# Design review: an antibody Fv against a secretion system sorting domain protein

The target is a bacterial secretion system C-terminal sorting domain-containing protein.

Target sequence: MADAKDNNVFNNFELYQNYPNPFNPTTTVRFFMKEEGNVKLEVYNMLGEKLLDLLDERMSEGNHEVLVDAGNLASGVYIYRLNVNNTFAIAKTMTLLK

Starting Fv, with heavy (HC) and light (LC) chains each numbered sequentially: VH: QVQLVQSGAEVKKPGASVKVSCKASGYDFTEYNQHWVRQAPGQGLEYMGWIFPDGLLINYAQKFQGRVTMTRDTSISTVYMEVRRLRSDDTAVYYCATYINHTAVWGQGTLVTVSS VL: DIVMTQSPSSLSASVGDRVTITCRASQNIGDNLHWYQHEPGKAPKLLIYAADKLAGGVTSRFSGSGSGTDFTLTISTLQPEDFATYYCLQAMQLNLTFGGGTKVDIK

Structure prediction before any mutation:
């Protein structure tokens, strides 16, 4: 039997690339939860300043989508970070082109 | 009080490596980028790269790609920046910095001298 | 990488003078331009963020302007503590870059 631990590590939590990217001024961030957990989804600028708190709540298993409205942000590259249960984190970048 | 404290000055020979530590205190280490900048004698500031400690997102400036490695130990709020295959022109003061509440906080700097 | 070109590379001025320093980006960076002051022997200090916003604890003698590719730092009334080197920094891309610096010396 294949090691279920390897499959769970591979599929536990995923953060997908935002779409559209580049975007103006809205984009969708998708992520996957293998099991329910406490989720933070946050946006940072390249200096590292947190600009948006998109989610801070308990989320069920499955796929989730969050609309990001960056209307008040300048063009540039931004970091978005998924944090689950304060123990797992994934970050990616997105490009705002106004 | 937000503070970044760096390890002490080092003298190295060409070809060696150096690892500079930067310990953060007074803020949530996991929520802010840490930036690395150096200044060679008589030169301007040179950007080296940044690390986002939570989530393992790291970017190195192209000049340093392949020679610089950043790691972190979140249990002691510390980032390590290593430069490998040192050359004499790597002699510089190395700074870590973070940007919090529209203010930049810098470490005190670490002089690394590379000489034969 | 985005190239940041500062001018002048150096200048001489007297206490009380108005000083203007420019920074030009090789491509449009919106307002992703930050200004630093650096005295030898000290860590750099953030003066202006996001092109025109004053950093915390910075005297209002400093101001920034511009967007896109052309940016200006102004010191309205130069003080003895302002003799330093000034750098612009772009944070538009993953790889941040500094300008070459402008040294402000006493005349």
């Amino acid at each position: 039997m294949a090691d279920a631990k390897d499959n769970n590590v591979f599929n536990n939590f995923e953060l997908y690339q935002n779409y559209p990217n580049p975007f103006n001024p809205t984009t969708t961030v998708r992520f996957f939860m293998k099991e329910e957990g406490n989720v933070k989804l946050e946006v940072y600028n390249m200096l590292g300043e947190k600009l948006l708190d998109l989610l801070d709540e308990r989320m069920s298993e499955g796929n989730h989508e969050v609309l990001v409205d960056a209307g008040n942000l300048a063009s540039g590259v931004y970091i978005y970070r998924l944090n689950v249960n304060n123990t797992f984190a994934i970050a990616k970048t997105m490009t705002l082109l106004k | 009080q937000v503070q970044l404290v760096q390890s002490g000055a080092e003298v190295k020979k060409p070809g060696a490596s150096v690892k500079v530590s930067c310990k953060a205190s007074g803020y949530d280490f996991t929520e802010y980028n840490q930036h690395w900048v150096r200044q060679a004698p008589g030169q301007g500031l040179e950007y080296m790269g940044w690390i986002f400690p939570d989530g393992l997102l790291i970017n190195y400036a192209q000049k340093f790609q392949g020679r610089v490695t950043m790691t972190r130990d979140t249990s002691i709020s510390t980032v390590y920046m290593e430069v490998r295959r040192l050359r004499s022109d790597d002699t510089a003061v190395y700074y870590c910095a973070t940007y919090i509440n529209h203010t930049a906080v810098w470490g005190q700097g670490t002089l690394v001298t590379v000489s034969s | 990488d985005i190239v940041m070109t500062q001018s002048p590379s150096s200048l001489s001025a007297s206490v009380g003078d108005r000083v203007t320093i420019t920074c030009r980006a090789s491509q449009n960076i919106g307002d992703n331009l930050h200004w630093y002051q650096h005295e030898p022997g000290k860590a750099p200090k953030l003066l202006i963020y996001a092109a025109d916003k004053l950093a915390g604890g910075v005297t209002s003698r400093f101001s920034g302007s511009g967007s896109g590719t052309d940016f200006t730092l102004t010191i309205s009334t130069l003080q003895p503590e302002d003799f330093a080197t000034y750098y612009c920094l772009q944070a538009m891309q993953l790889n941040l870059t500094f300008g070459g610096g402008t040294k402000v010396d006493i005349k």

All structures are computed, and every effect on binding reflects a prediction model's assessment of the interface, not a measurement.

## 1. HC G55->S

HC G55, in CDR-H2, has no lasting contact with the target. With serine there, predicted affinity is about the same, and the starting design remains the current lead. The serine lies against target A89, I90 and A91, and HC L57 reaches target K92, but these contacts apparently add little.

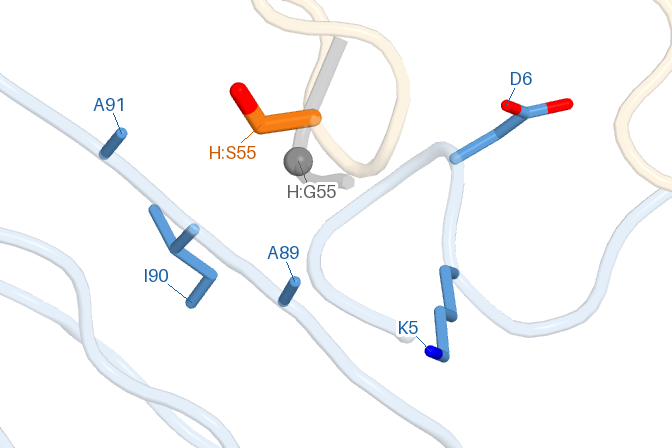
HC G55->S near target A89, I90 and A91, with the old side chain gray, the new one orange and target residues blue. The close-ups each come from a single predicted structure, whose polar contacts are dashed; some don't hold up in repeat predictions, and the text doesn't count them.

## 2. LC L89->P

LC L89, at the base of CDR-L3, grazes target L47. Proline is predicted to diminish binding and is not kept. The mutant cannot be placed reliably on the target, though proline may distort the backbone supporting the loop.

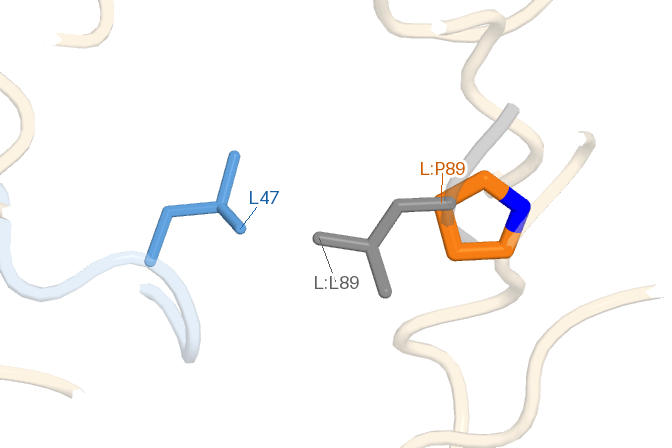
LC L89->P beside target L47.

## 3. HC L57->F + LC L96->A

HC L57 in CDR-H2 rests on target I79 and A91, while LC L96 in CDR-L3 brushes target M46 and L47. The modelled interaction gets weaker, and both leucines stay. No dependable pose emerges, so crowding by phenylalanine and a gap left by alanine are both only possibilities.

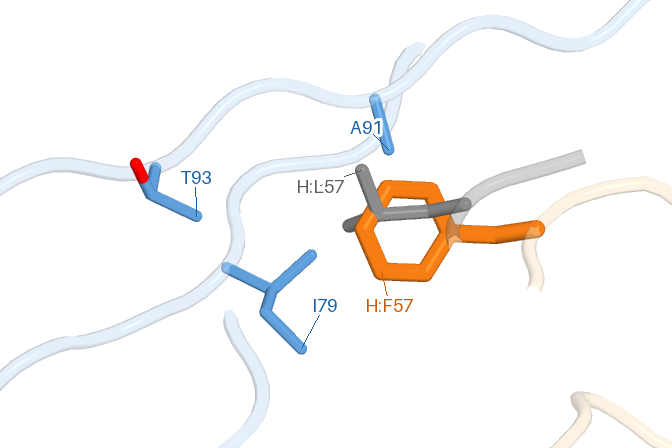
HC L57->F with target I79, A91 and T93.

## 4. LC A91->G + LC L96->E

In CDR-L3, LC A91 sits against target L47, and LC L96 lightly contacts target M46 and L47. Predicted affinity falls, and the pair is dropped. The binding geometry is uncertain. Removing a methyl group or adding a charge could each be costly beside these hydrophobic residues.

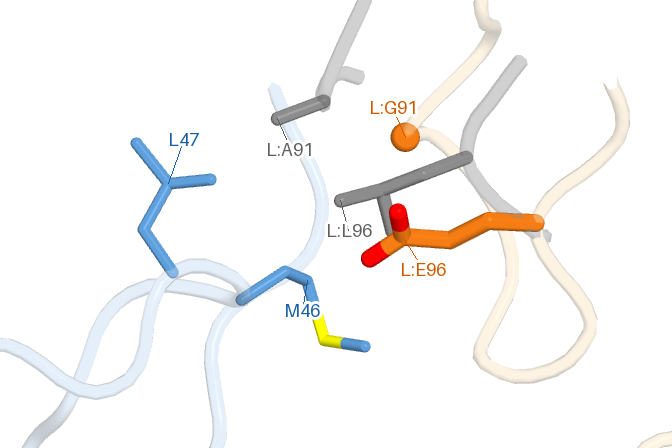
LC A91->G + LC L96->E near target M46 and L47.

## 5. HC N33->F

HC N33, in CDR-H1, lies against target L47 and G48. Phenylalanine is predicted to boost binding, and this mutant becomes the current lead. HC F33 contacts target G48 and I79 and makes a main-chain hydrogen bond with G48. The pose shifts: HC L56 meets target N86 and T87, and HC Y32 replaces HC Y99 and H102 at target E49. The gain may owe more to this rearrangement than to the ring itself.

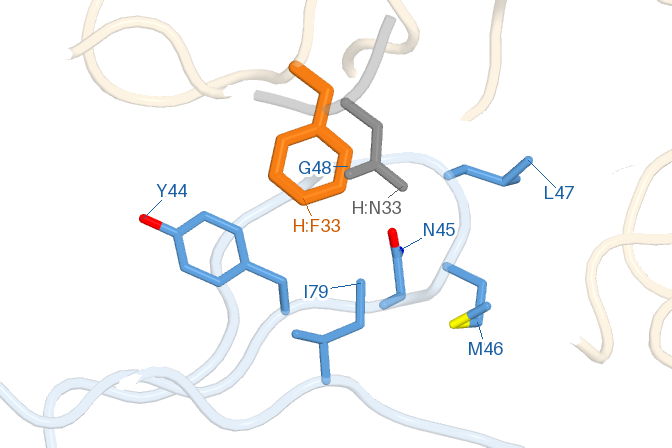
HC N33->F among target Y44, M46, L47, G48 and I79.

## 6. LC N32->H + LC M92->Y

In the current lead, LC N32 in CDR-L1 skims target G76 and V77, and LC M92 in CDR-L3 leans on V77. Predicted affinity rises, and both mutations carry forward. The histidine hydrogen-bonds to the backbone of target S75, while the tyrosine covers target G76 and V77. Together they probably fit this stretch more closely, but neither can be credited alone.

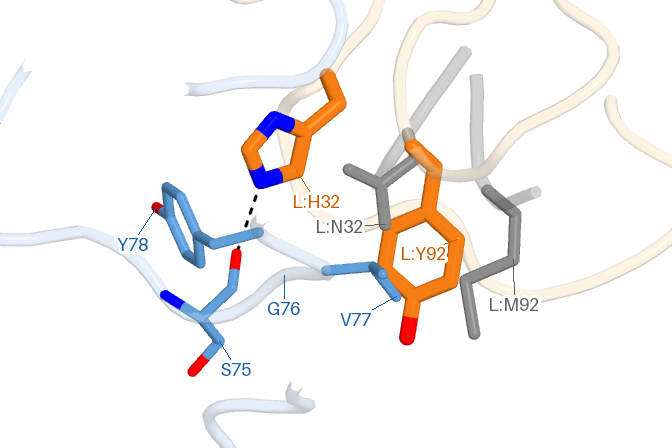
LC N32->H + LC M92->Y along target S75, G76, V77 and Y78.

## 7. LC Q93->N

LC Q93, in CDR-L3, contacts target V77. The shorter amide is predicted to stabilize the complex and joins the current lead. Asparagine keeps that contact, LC L94 gains one with target T93, and HC E31 loses its salt bridge to target K50. The loop may settle better, though the contacts offer no clear explanation.

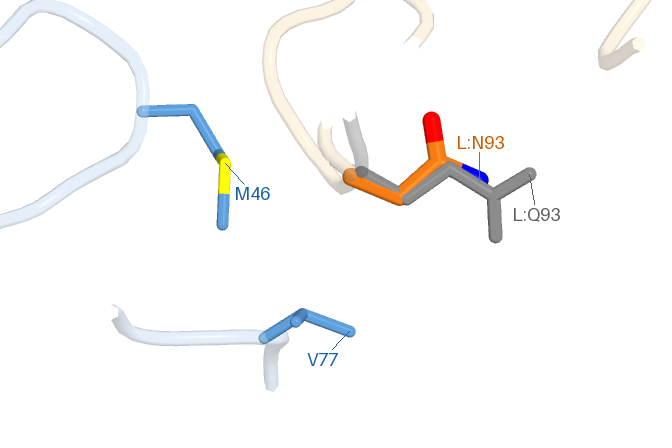
LC Q93->N beside target M46 and V77.

## 8. LC D31->G + LC A91->D

LC D31 in CDR-L1 only just reaches target A74, and LC A91 rests on target L47. Predicted affinity is far lower, so neither mutation is retained. The glycine still grazes A74, the new aspartate presses against L47, and LC N93 loses target V77. Burying a carboxylate against leucine is the likeliest cause, although the glycine could contribute.

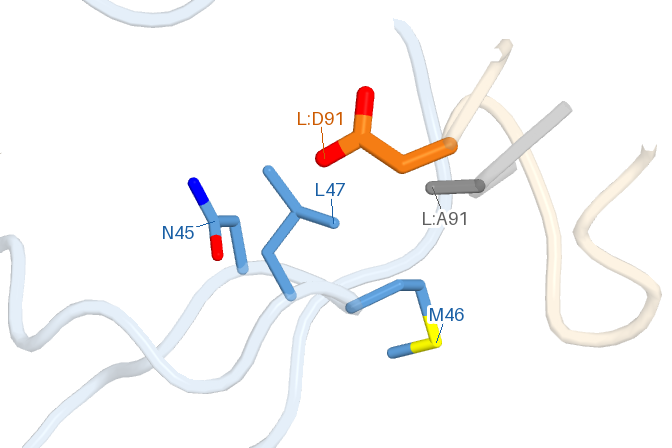
LC A91->D with target N45, M46 and L47.

## 9. LC L89->G

LC L89 still makes only marginal contact with target L47. Glycine is predicted to destabilize the complex, and leucine stays. That contact disappears, HC F33 loses target Y44, and HC L57 moves from target R81 to I79. These heavy-chain effects suggest that the leucine helps support the shape of the binding site.

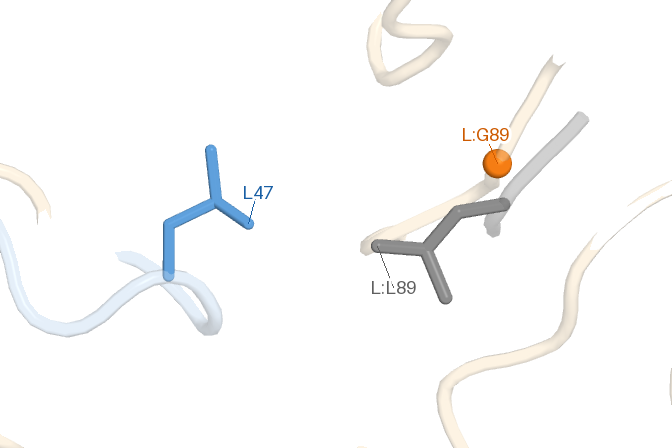
LC L89->G near target L47.

## 10. HC F52->M + LC L89->I

HC F52 in CDR-H2 lies against target Y44 and R81, and LC L89 brushes target L47. The modelled interaction gets weaker, leaving the current lead in place. Methionine only skims target R81 and A91, isoleucine has no stable target contact, and HC E31 approaches the like-charged target E42. Looser packing at either mutated site could be responsible.

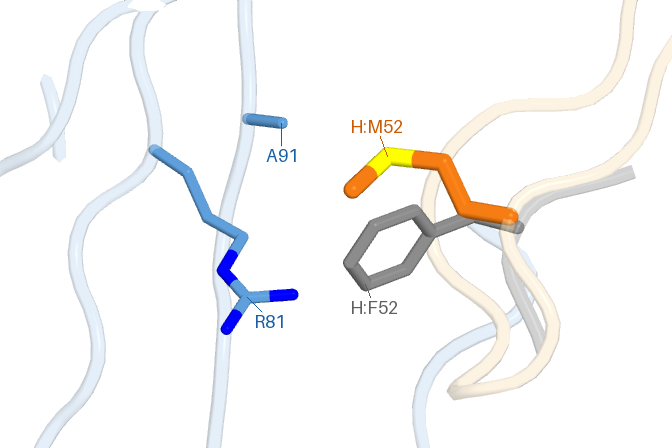
HC F52->M near target R81 and A91, with the old binder laid onto the new pose.

## 11. LC H32->F

LC H32 hydrogen-bonds to the backbone of target S75 and rests on target Y78. With phenylalanine, predicted affinity falls sharply, so histidine is kept. The new ring contacts target S75, G76 and Y78 but cannot make the hydrogen bond, and LC Y92 loses its main-chain bond to target V77. Packing apparently cannot replace these polar links.

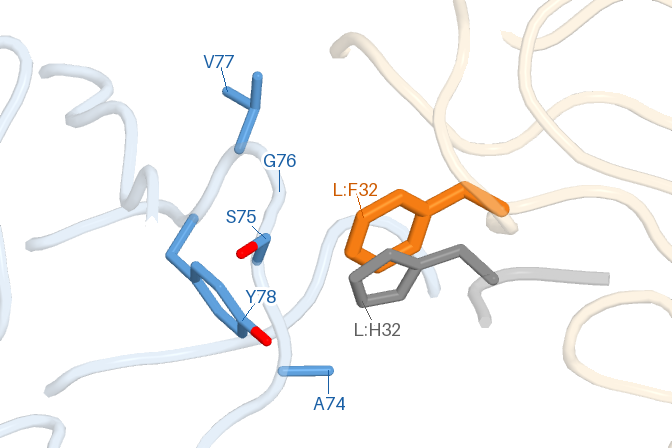
LC H32->F beside target S75, G76, V77 and Y78.

## 12. HC F33->D + HC A104->S

HC F33 contacts target Y44, G48 and I79, while HC A104 in CDR-H3 has no steady partner on the target. Predicted affinity is essentially unchanged, and the current lead stands. Aspartate grazes target M46, L47 and G48, and serine stays unengaged. The pose shifts, bringing HC W50, D54 and L57 against target M46, A89 and I79, respectively, which may offset the loss of the ring.

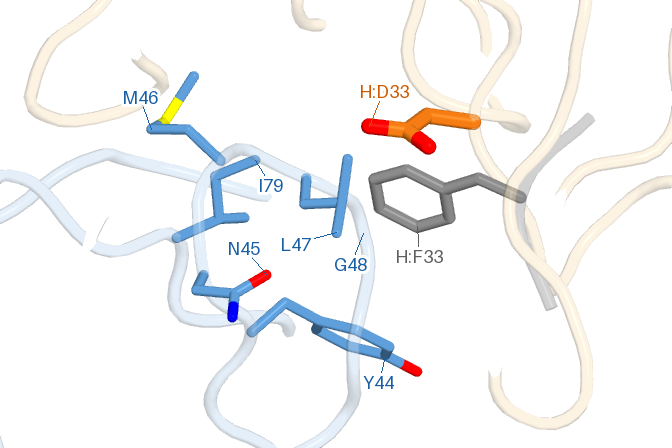
HC F33->D among target Y44, M46, L47, G48 and I79.

## 13. HC D54->Y

HC D54, in CDR-H2, forms a salt bridge with target R81. With tyrosine the modelled interaction gets stronger, and the mutant becomes the current lead. HC Y54 makes a backbone-mediated hydrogen bond with R81, bonds to target N83 and the backbone of target N86, T87 and F88, and rests on target A89. HC T30 and E31 also gain hydrogen bonds to target R81 and Y44, respectively. This wider network plausibly outweighs the lost charge pair.

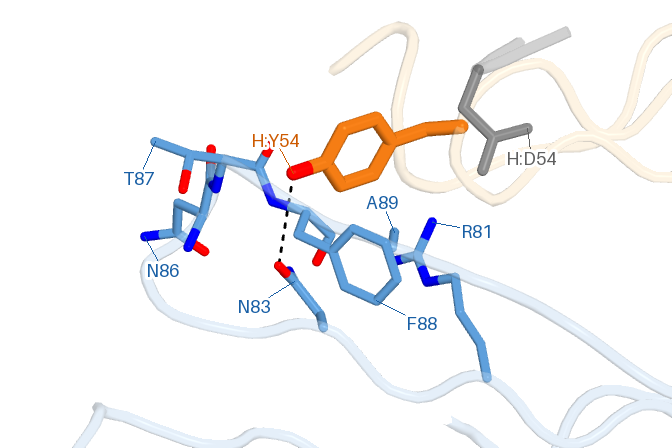
HC D54->Y near target R81, N83 and N86 through A89, with the old binder laid onto the new pose.

## 14. HC Y54->D + HC H102->K

HC Y54 engages target R81, N83 and N86 through A89, and HC H102 in CDR-H3 hydrogen-bonds to target E49. Predicted affinity is lower, and the pair is discarded. Aspartate forms a salt bridge with R81 and lysine with E49, but these seem not to repay the loss of the tyrosine network and the hydrogen bonds from HC T30 and E31.

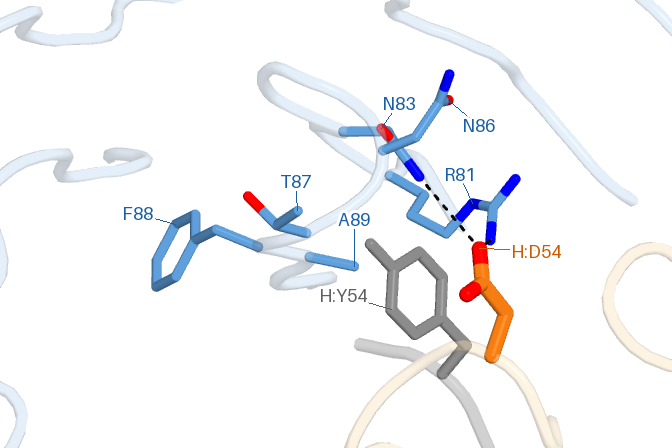
HC Y54->D with target R81, N83 and N86 through A89.

## 15. HC H102->K

HC H102, the hydrogen-bond partner of target E49, now changes alone. Predicted binding holds about level, and histidine stays. Lysine finds no lasting contact, so the bond to E49 appears dispensable. This points to HC Y54->D as the main cost in the previous mutant.

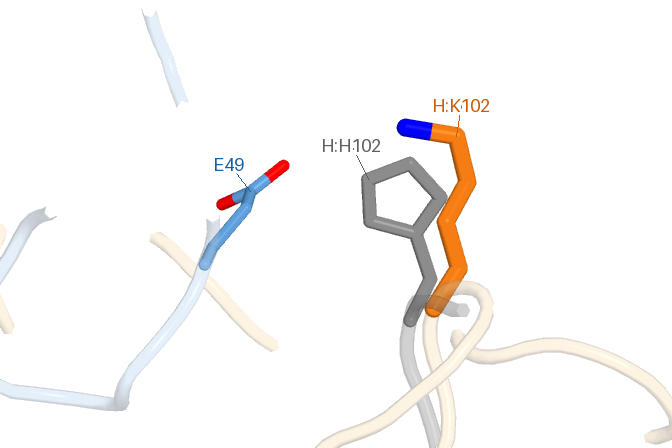
HC H102->K beside target E49.

## 16. HC F52->M

In the current lead, HC F52 touches target Y44, I79, R81 and A91. Methionine leaves predicted affinity about the same and is not adopted. It keeps I79 and A91, while HC L56 gains target R81, A89 and A91, perhaps compensating. This casts suspicion on LC L89->I in mutant 10, though that design lacks HC Y54, so the comparison is imperfect.

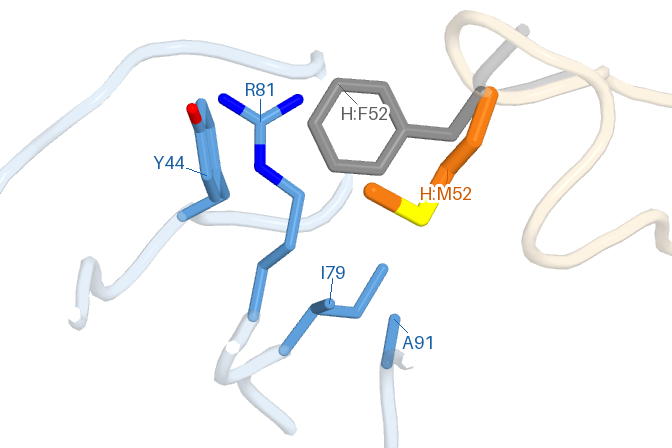
HC F52->M among target Y44, I79, R81 and A91.

## The final design and what the target favors

The best design is mutant 13, which carries HC N33->F + HC D54->Y + LC N32->H + LC M92->Y + LC Q93->N. Its predicted affinity is far higher than the starting design's, and its interface is modelled with confidence.

Final sequence: VH: QVQLVQSGAEVKKPGASVKVSCKASGYDFTEYFQHWVRQAPGQGLEYMGWIFPYGLLINYAQKFQGRVTMTRDTSISTVYMEVRRLRSDDTAVYYCATYINHTAVWGQGTLVTVSS VL: DIVMTQSPSSLSASVGDRVTITCRASQNIGDHLHWYQHEPGKAPKLLIYAADKLAGGVTSRFSGSGSGTDFTLTISTLQPEDFATYYCLQAYNLNLTFGGGTKVDIK

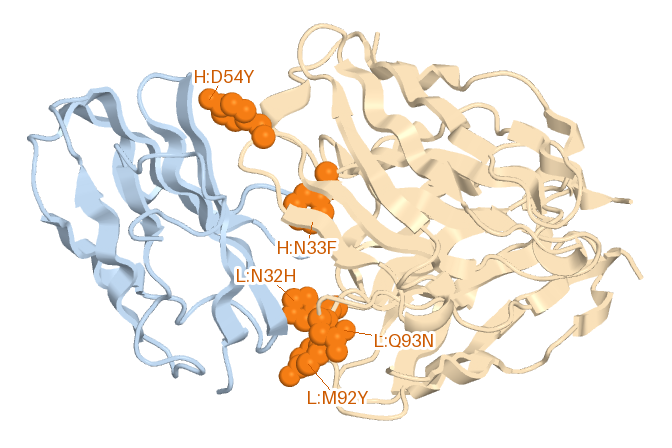
The final complex, with the target pale blue, the binder pale orange and side chains that differ from the start as orange spheres.

The predictions favor an uncharged, largely hydrophobic enclosure for target M46 and L47. HC F33, H35, W50 and Y99 supply it together with LC H34, A91, L94 and L96, and HC H35 also bonds to the backbone of target L47. Phenylalanine improves on asparagine at HC 33, but a ring is not essential, since an aspartate mutant fares similarly in a shifted pose.

On either side, the predictions favor rings that both pack and hydrogen-bond: tyrosine at HC 54 for target N83 and the N86 to F88 backbone, and histidine at LC 32 for target S75 and Y78. LC Y92 and N93 belong to the preferred arrangement near target V77. There is more latitude at HC 52 (methionine, alongside HC Y54), HC 55 (serine) and HC 102 (lysine).

The predictions disfavor phenylalanine at LC 32, trading HC Y54 for a salt bridge, and replacing LC L89 despite its slight contact. Acidic residues at LC 91 or 96 also look best avoided, although that evidence comes only from double mutants.